User: The target is the HicA toxin of Nitrosomonas nitrosa: MLQSWHHDTPEKYIDPLLVTEYSYTMNKADKLIEKLRNSPNGIGFTDFEAALARLGWKFDRQSGSHRLWISPKGARLPLQANGPKAKGYQVKQFLKIYDQEEKI

The starting nanobody, numbered sequentially: QVQLVESGGGLVQAGGSLRLSCAASRSTISGYIMGWYRQAPGKQRELVADISSDGSTKYADSVKGRFTIARDNAKNTAYLQMNSLKPEDTAVYYCNALSDEGEEPPLWGQGTQVTVSS

The two are predicted to dock like this:
Amino acid sequence: MLQSWHHDTPEKYIDPLLVTEYSYTMNKADKLIEKLRNSPNGIGFTDFEAALARLGWKFDRQSGSHRLWISPKGARLPLQANGPKAKGYQVKQFLKIYDQEEKI
Amino acid sequence: QVQLVESGGGLVQAGGSLRLSCAASRSTISGYIMGWYRQAPGKQRELVADISSDGSTKYADSVKGRFTIARDNAKNTAYLQMNSLKPEDTAVYYCNALSDEGEEPPLWGQGTQVTVSS
């Protein structure tokens, strides 16, 4: 379904720049993921939750100090901040789920 | 390490009820989010319901109003009361325990079959 105009041309003609734009969009997600793999302790908690939301995860509920997030395919990840930072092991658990869901 | 054993599955006629139990051994469930997933043949495993340590719950839209999840920390057991069962509820139901801290992967039981005949 070609409903996202921002990444699609309204014409049926396949423009070489349109192909580049799709590749650029995928590169942004890949670069975010690569940054998290290289430095799981280097992201702020608020930035990490914003990244989850952009990747299609949904915040479900808060239970005490834990915030439960649901992946696009229904996996669950409880988060708890470490001061202003996300906890590195929770970022690593996110990456595990992300990798499993991006496979065929 | 927590081990999970499901029970209460079986064959039931449409409109009937079943109560699934998930007993934990070797540790308490008090630090865990307890949940039930189900998988029908040829379909992806889906979340049915879960219940957090503080008693807050989530249900799949397809079971809201018919299923109730509960926990009894003193008995180290989670329950899924399934009412008004439909043939489309036929699946293997898996109990699941997810640490509040998120340090470990979810723990899974072996599953219990629920078959709803029309």

All structures and effects here are computed predictions, not measurements.

Is it true that changing the binder's serine 56 to glycine leaves binding unaffected?

Model: No, predicted binding drops sharply. Ser56, in CDR2, hydrogen-bonds to target Arg61. Glycine lacks the hydroxyl and loosens the backbone, which may explain why the mutant has no reliable pose. The starting sequence remains the working design, the baseline for each mutant until one improves on it.

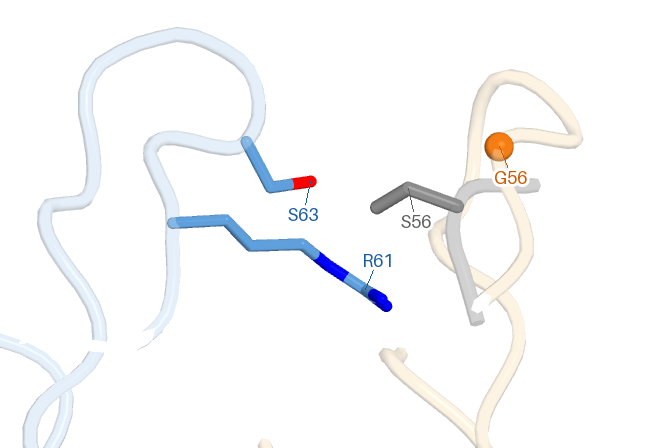
Serine 56 to glycine near Arg61 and Ser63, with the old side chain gray, the new orange and target residues blue. These views use one predicted model apiece and draw its polar contacts as dashes; the description keeps to bonds found in a majority of the models.

User: Is isoleucine 51 to tryptophan bad news for binding?

Model: Yes, very bad news in the prediction. Ile51, in CDR2, only grazes target Arg61, so lost contact explains little. The mutant cannot be placed confidently, perhaps because the bulky ring disturbs the loop.

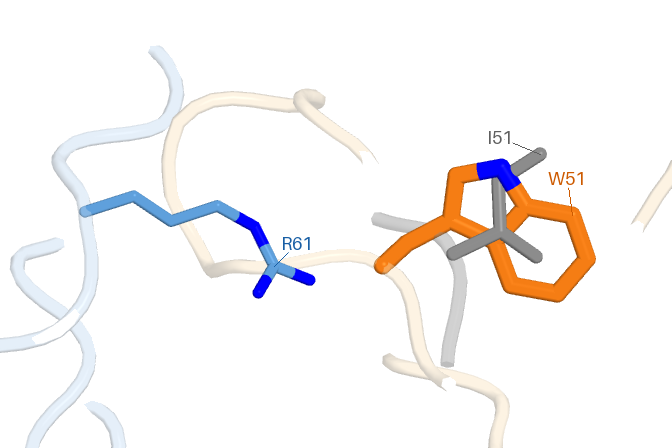
Isoleucine 51 to tryptophan, overlaid on the earlier pose near Arg61.

User: If the working design acquires isoleucine 33 to valine and asparagine 96 to isoleucine, which way does binding move?

Model: Far downward, by prediction, with no dependable pose. Ile33, in CDR1, brushes target Arg61, Leu68, Arg76 and Pro78, while Asn96, in CDR3, hydrogen-bonds to Arg76. Valine has less reach and isoleucine cannot make that bond, so either could be responsible.

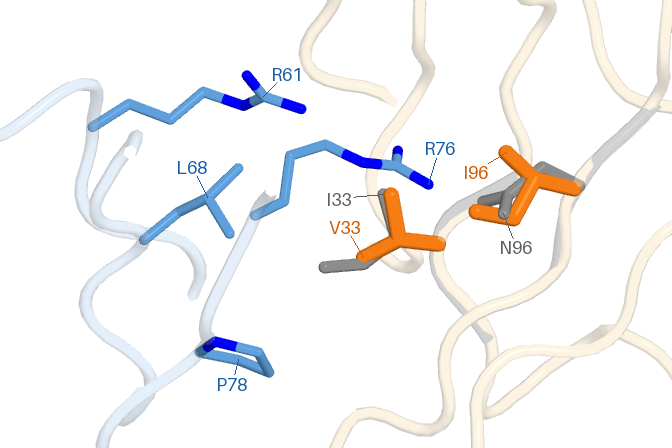
Isoleucine 33 to valine and asparagine 96 to isoleucine, overlaid near Arg61, Leu68, Arg76 and Pro78.

User: Tell me what serine 52 to asparagine with serine 53 to arginine does to affinity.

Model: It lowers predicted affinity greatly and leaves the pose uncertain. In CDR2, Ser52 hydrogen-bonds to target Arg61, while Ser53 has no consistent contact. Asparagine may misfit that bond, or the added positive charge may repel Arg61.

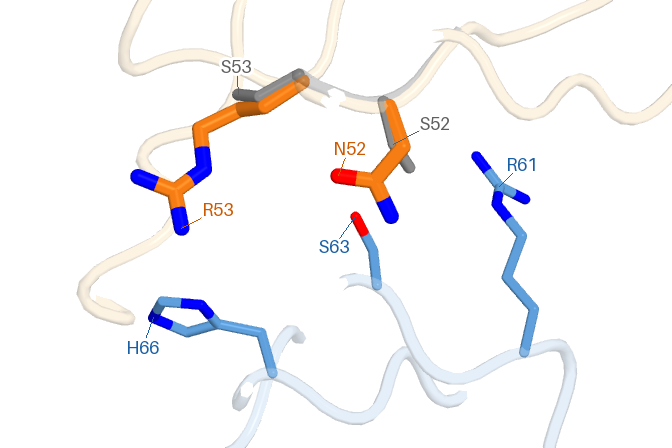
Serine 52 to asparagine and serine 53 to arginine, overlaid near Arg61, Ser63 and His66.

User: With leucine 98 to aspartate and proline 105 to lysine, is binding tighter or looser?

Model: Much looser, as modelled, and no convincing pose emerges. In CDR3, Leu98 rests against target Arg76 and Pro78, and Pro105 skims Gln93. Aspartate puts charge where a hydrophobic group sat, while losing proline may relax the loop.

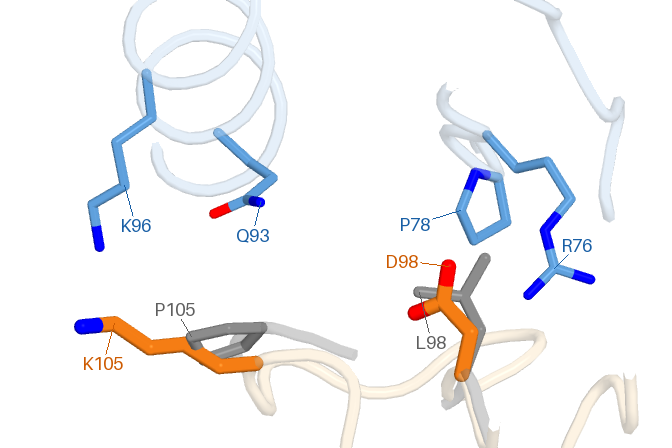
Leucine 98 to aspartate and proline 105 to lysine, overlaid near Arg76, Pro78 and Gln93.

User: Is binding enhanced by leucine 98 to tryptophan with glutamate 103 to tyrosine?

Model: No, predicted binding is greatly diminished, without a trustworthy pose. Tryptophan may be too large for Leu98's place against target Arg76 and Pro78. However, tyrosine also replaces CDR3's Glu103, which lies against target Tyr89, so the cause is unresolved.

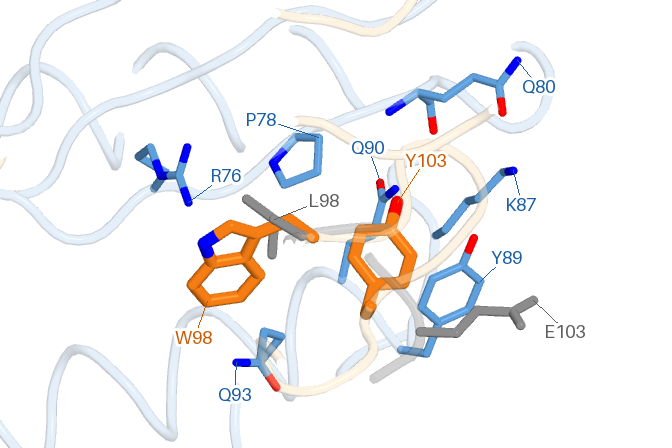
Leucine 98 to tryptophan and glutamate 103 to tyrosine, overlaid near Arg76, Pro78 and Tyr89.

User: Is it true that lysine 58 to tyrosine with serine 99 to leucine leaves binding unaffected?

Model: No, predicted binding rises, and this mutant becomes the working design. In CDR2, Lys58 forms a salt bridge with target Asp60, whereas Tyr58 lies against both Asp60 and Ile70. Ser99 grazes target Pro78, but Leu99 has no steady partner. The ring's broader packing plausibly outweighs the lost bridge and a lost backbone bond from Glu101 to target Tyr89, though neither substitution is tested alone.

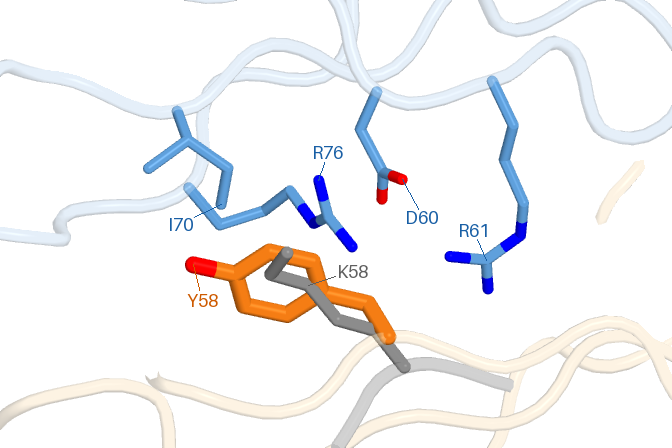
Lysine 58 to tyrosine near Asp60 and Ile70.

User: Is serine 52 to valine bad news?

Model: Yes, predicted binding falls steeply, and the pose becomes unreliable. Valine cannot make Ser52's hydrogen bond to target Arg61. This lone substitution suggests the position needs a small polar side chain.

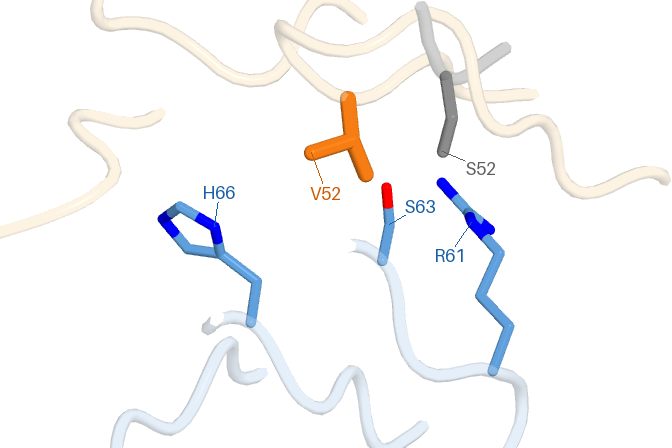
Serine 52 to valine near Arg61, Ser63 and His66.

User: Suppose the working design acquires glycine 31 to asparagine. Where does binding go?

Model: Upward, in the prediction, so Asn31 is carried forward. Neither residue at this CDR1 position steadily touches the target. Elsewhere, binder Gln44 gains contact with target Ile104, but the contacts offer no direct explanation.

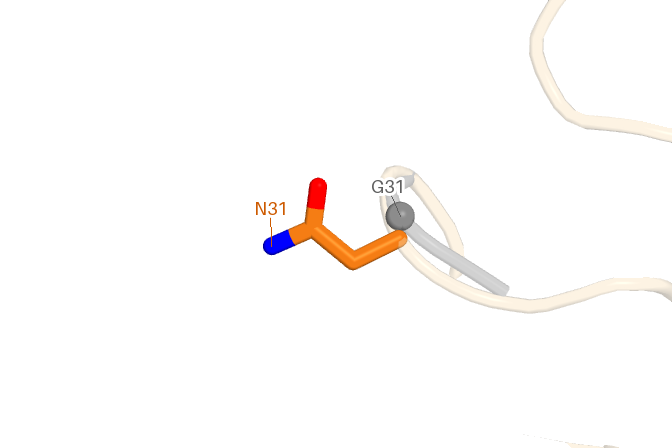
Glycine 31 to asparagine, with the old binder overlaid on the new pose and no target residue close enough to draw.

User: What does threonine 57 to tryptophan with glycine 102 to tyrosine do to affinity?

Model: It lowers predicted affinity. Position 57, in CDR2, only brushes target Arg61 either way. In CDR3, Gly102's backbone hydrogen-bonds to target Tyr89 and Gln93, and Tyr102 loses both bonds. Glycine may permit a loop shape that tyrosine cannot adopt, though tryptophan could also contribute.

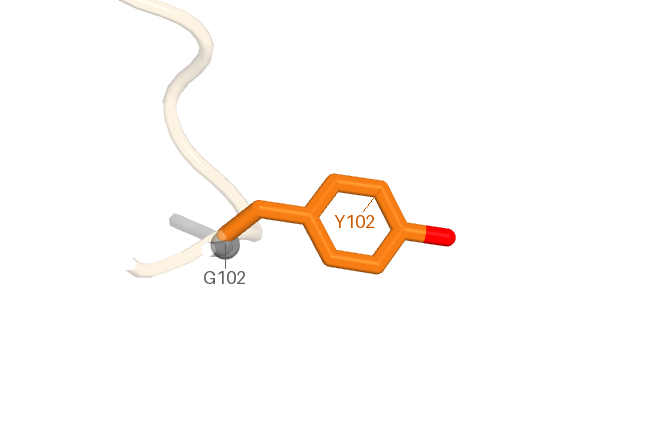
Glycine 102 to tyrosine, with the old binder overlaid on the new pose and no target residue close enough to draw.

User: Does isoleucine 33 to leucine with aspartate 100 to methionine bind more tightly or more loosely?

Model: Far more tightly, as modelled, making this the working design. Ile33 sits against target Leu68 and Pro78, while Leu33 leans on Arg76. In CDR3, Met100 keeps Asp100's packing and backbone hydrogen bond with target His66, and its flexible, uncharged chain may suit that ring better. Binder Tyr37 and Asp54 also gain bonds to the backbones of target Gly74 and Gly64, respectively, while Tyr37's bond to Arg76 and Gln44's contacts go. Credit belongs to the pair.

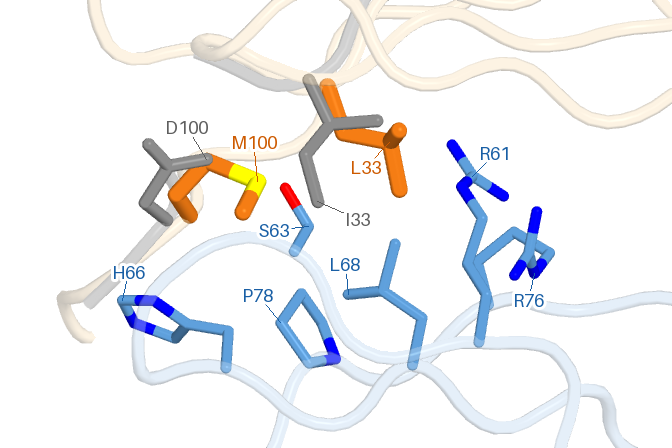
Isoleucine 33 to leucine and aspartate 100 to methionine near His66, Leu68, Arg76 and Pro78.

User: Is binding enhanced by serine 56 to threonine?

Model: No, predicted binding is essentially unaltered, so Ser56 stays. Threonine preserves both the side-chain and backbone hydrogen bonds to target Arg61. Together with the glycine result, this suggests the hydroxyl matters.

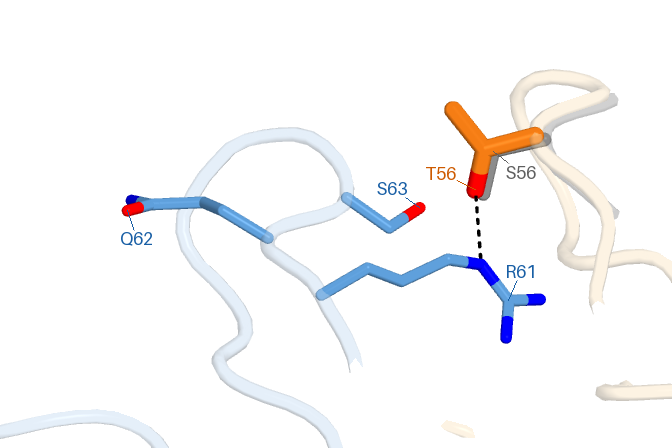
Serine 56 to threonine near Arg61, Gln62 and Ser63.

User: Would tyrosine 58 to leucine with methionine 100 to valine leave binding unaffected?

Model: No, predicted binding drops. Leu58 still meets target Asp60 and Ile70, though it is smaller than tyrosine. Val100 still touches target His66 but loses the backbone bond, and binder Leu33 shifts from target Arg76 to Pro78. Either substitution may loosen the fit.

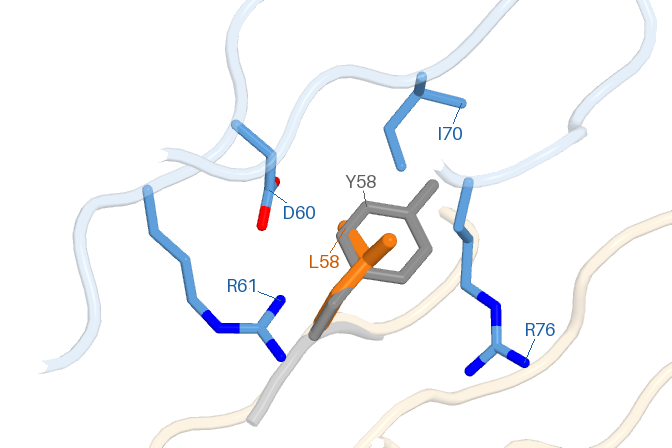
Tyrosine 58 to leucine near Asp60 and Ile70.

User: Is serine 56 to phenylalanine with methionine 100 to isoleucine bad news?

Model: Yes, the predicted loss is large, with no credible pose. Phenylalanine replaces the hydroxyl that bonds to target Arg61 with bulk, and branched isoleucine may sit against target His66 less comfortably than methionine.

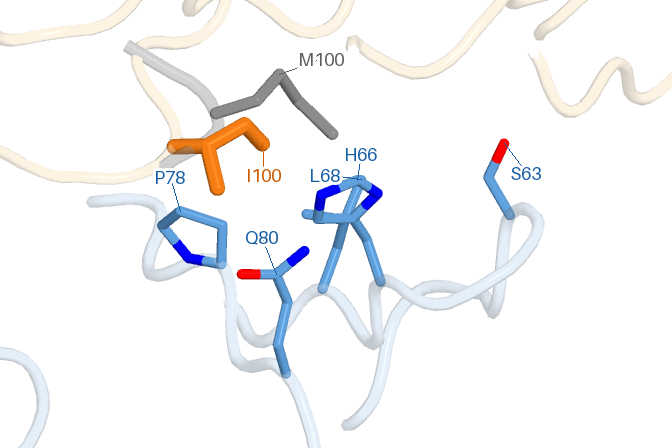
Methionine 100 to isoleucine near Ser63, His66 and Leu68.

User: If the working design acquires leucine 33 to arginine and tyrosine 58 to arginine, which way does binding move?

Model: Steeply downward, by prediction, and no pose is dependable. Leu33 contacts target Arg76, so arginine there probably brings like charges together. The other arginine could pair with target Asp60, but gives up tyrosine's ring against Ile70.

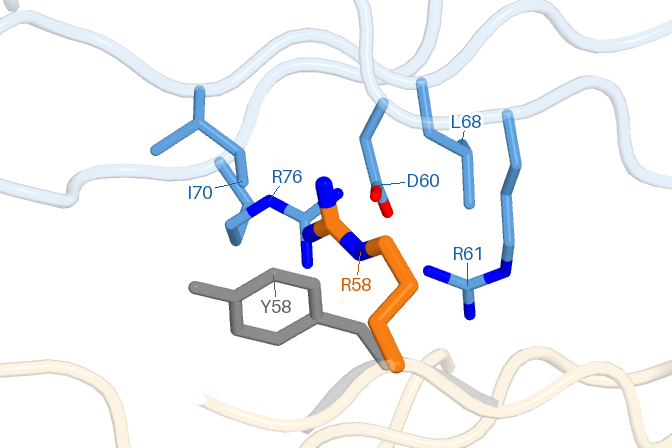
Tyrosine 58 to arginine, overlaid near Asp60, Arg61, Ile70 and Arg76.

User: Tell me what tyrosine 58 to lysine with methionine 100 to aspartate does to affinity.

Model: It lowers predicted affinity greatly. Both revert to starting residues: Lys58 regains its salt bridge to target Asp60 and touches Ile70, and Asp100 keeps the His66 contacts. Contacts alone don't explain the fall, but it suggests that at least one position prefers its uncharged residue.

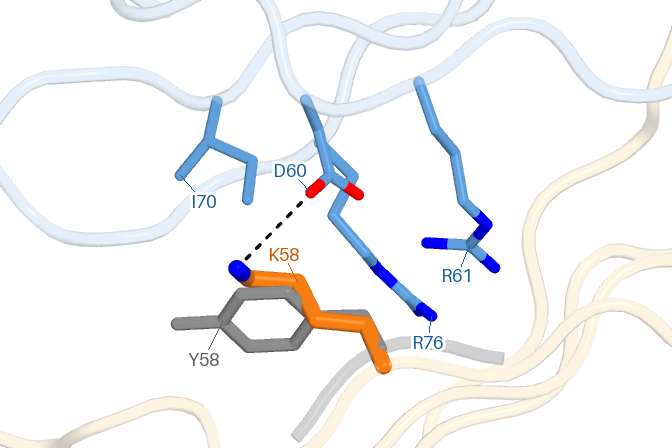
Tyrosine 58 to lysine near Asp60 and Ile70.

User: Is binding tighter or looser with leucine 33 to threonine and threonine 57 to glutamate?

Model: Much looser, as modelled. The shorter Thr33 merely grazes target Arg61 and Arg76, losing leucine's packing on Arg76. Glu57, like threonine, only skims Arg61 and forms no salt bridge. Lost packing is a plausible cause, though it is not isolated.

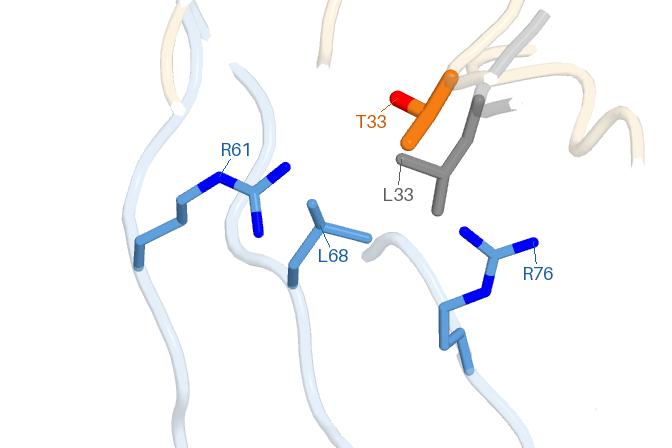
Leucine 33 to threonine near Arg61, Leu68 and Arg76.

User: Is binding enhanced by glutamate 101 to valine?

Model: No, predicted binding is diminished. Glu101, in CDR3, forms a salt bridge with target Lys87, whereas valine only brushes His66, Gln80 and Tyr89. Binder Gly102 also loses its bond to Tyr89, so the charge pair may help hold the loop in place.

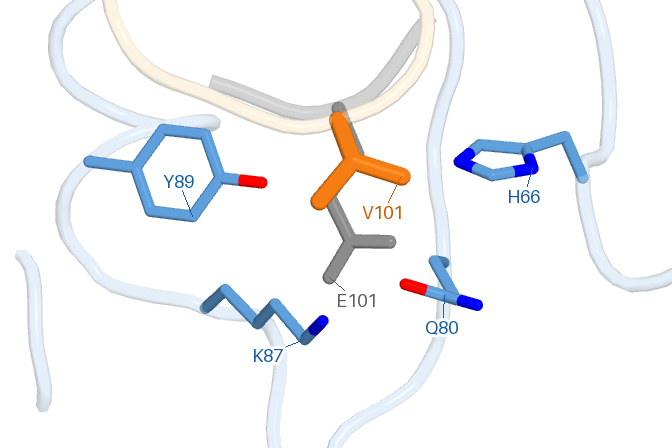
Glutamate 101 to valine near His66, Gln80, Lys87 and Tyr89.

User: Is it true that aspartate 54 to serine with methionine 100 to valine leaves binding unaffected?

Model: No, predicted binding drops sharply, leaving no reliable pose. Asp54, in CDR2, hydrogen-bonds to target Ser63 and the Gly64 backbone, which serine may be too short to bridge. Valine again replaces methionine at target His66. Its earlier pairing cost less, hinting that Asp54 matters.

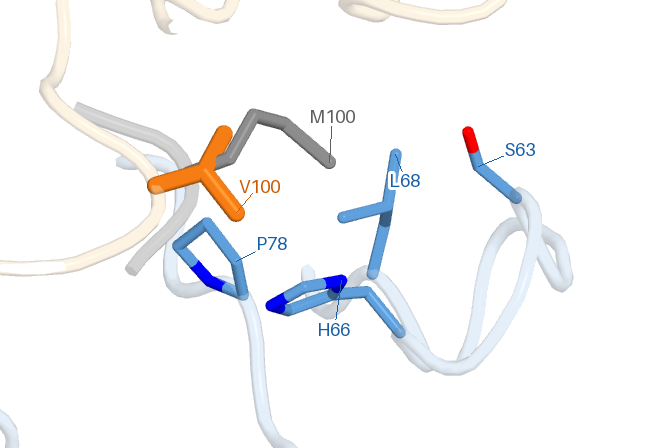
Methionine 100 to valine, overlaid near Ser63, His66, Leu68 and Pro78.

User: Which design is best overall, and what does this target want?

Model: The best carries Asn31, Leu33, Tyr58, Leu99 and Met100. It has a confident modelled interface and is predicted to bind far better than the start: QVQLVESGGGLVQAGGSLRLSCAASRSTISNYLMGWYRQAPGKQRELVADISSDGSTYYADSVKGRFTIARDNAKNTAYLQMNSLKPEDTAVYYCNALLMEGEEPPLWGQGTQVTVSS

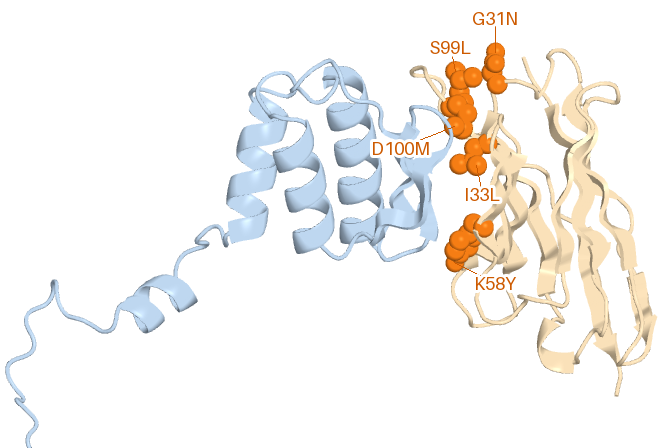
The final complex, with the target pale blue, the binder pale orange and side chains that differ from the start as orange spheres.

The predictions favor a polar CDR2 facing the target's Arg61 to Gly64 stretch: serine at 52, now bonded to Ser63, aspartate at 54, and serine or threonine at 56. Binder Asp50 forms salt bridges with target Arg61 and Arg76, and Tyr37 bonds to the Gly74 backbone, though neither is varied.

Around these, they favor uncharged packing: Leu33, Leu47 and Leu98 against target Arg76, Tyr58 against Asp60 and Ile70, and Met100 against His66. CDR3 appears to need Glu101 for target Lys87 and Gly102 for Tyr89 and Gln93. Asn31 helps for unclear reasons.

They disfavor tryptophan at 51, valine at 52 or 101, and glycine at 56. With less certainty, since the evidence comes from paired substitutions, they also disfavor charge at 33, 58, 98 or 100, branched replacements for Met100, and bulky rings at 56, 98 or 102.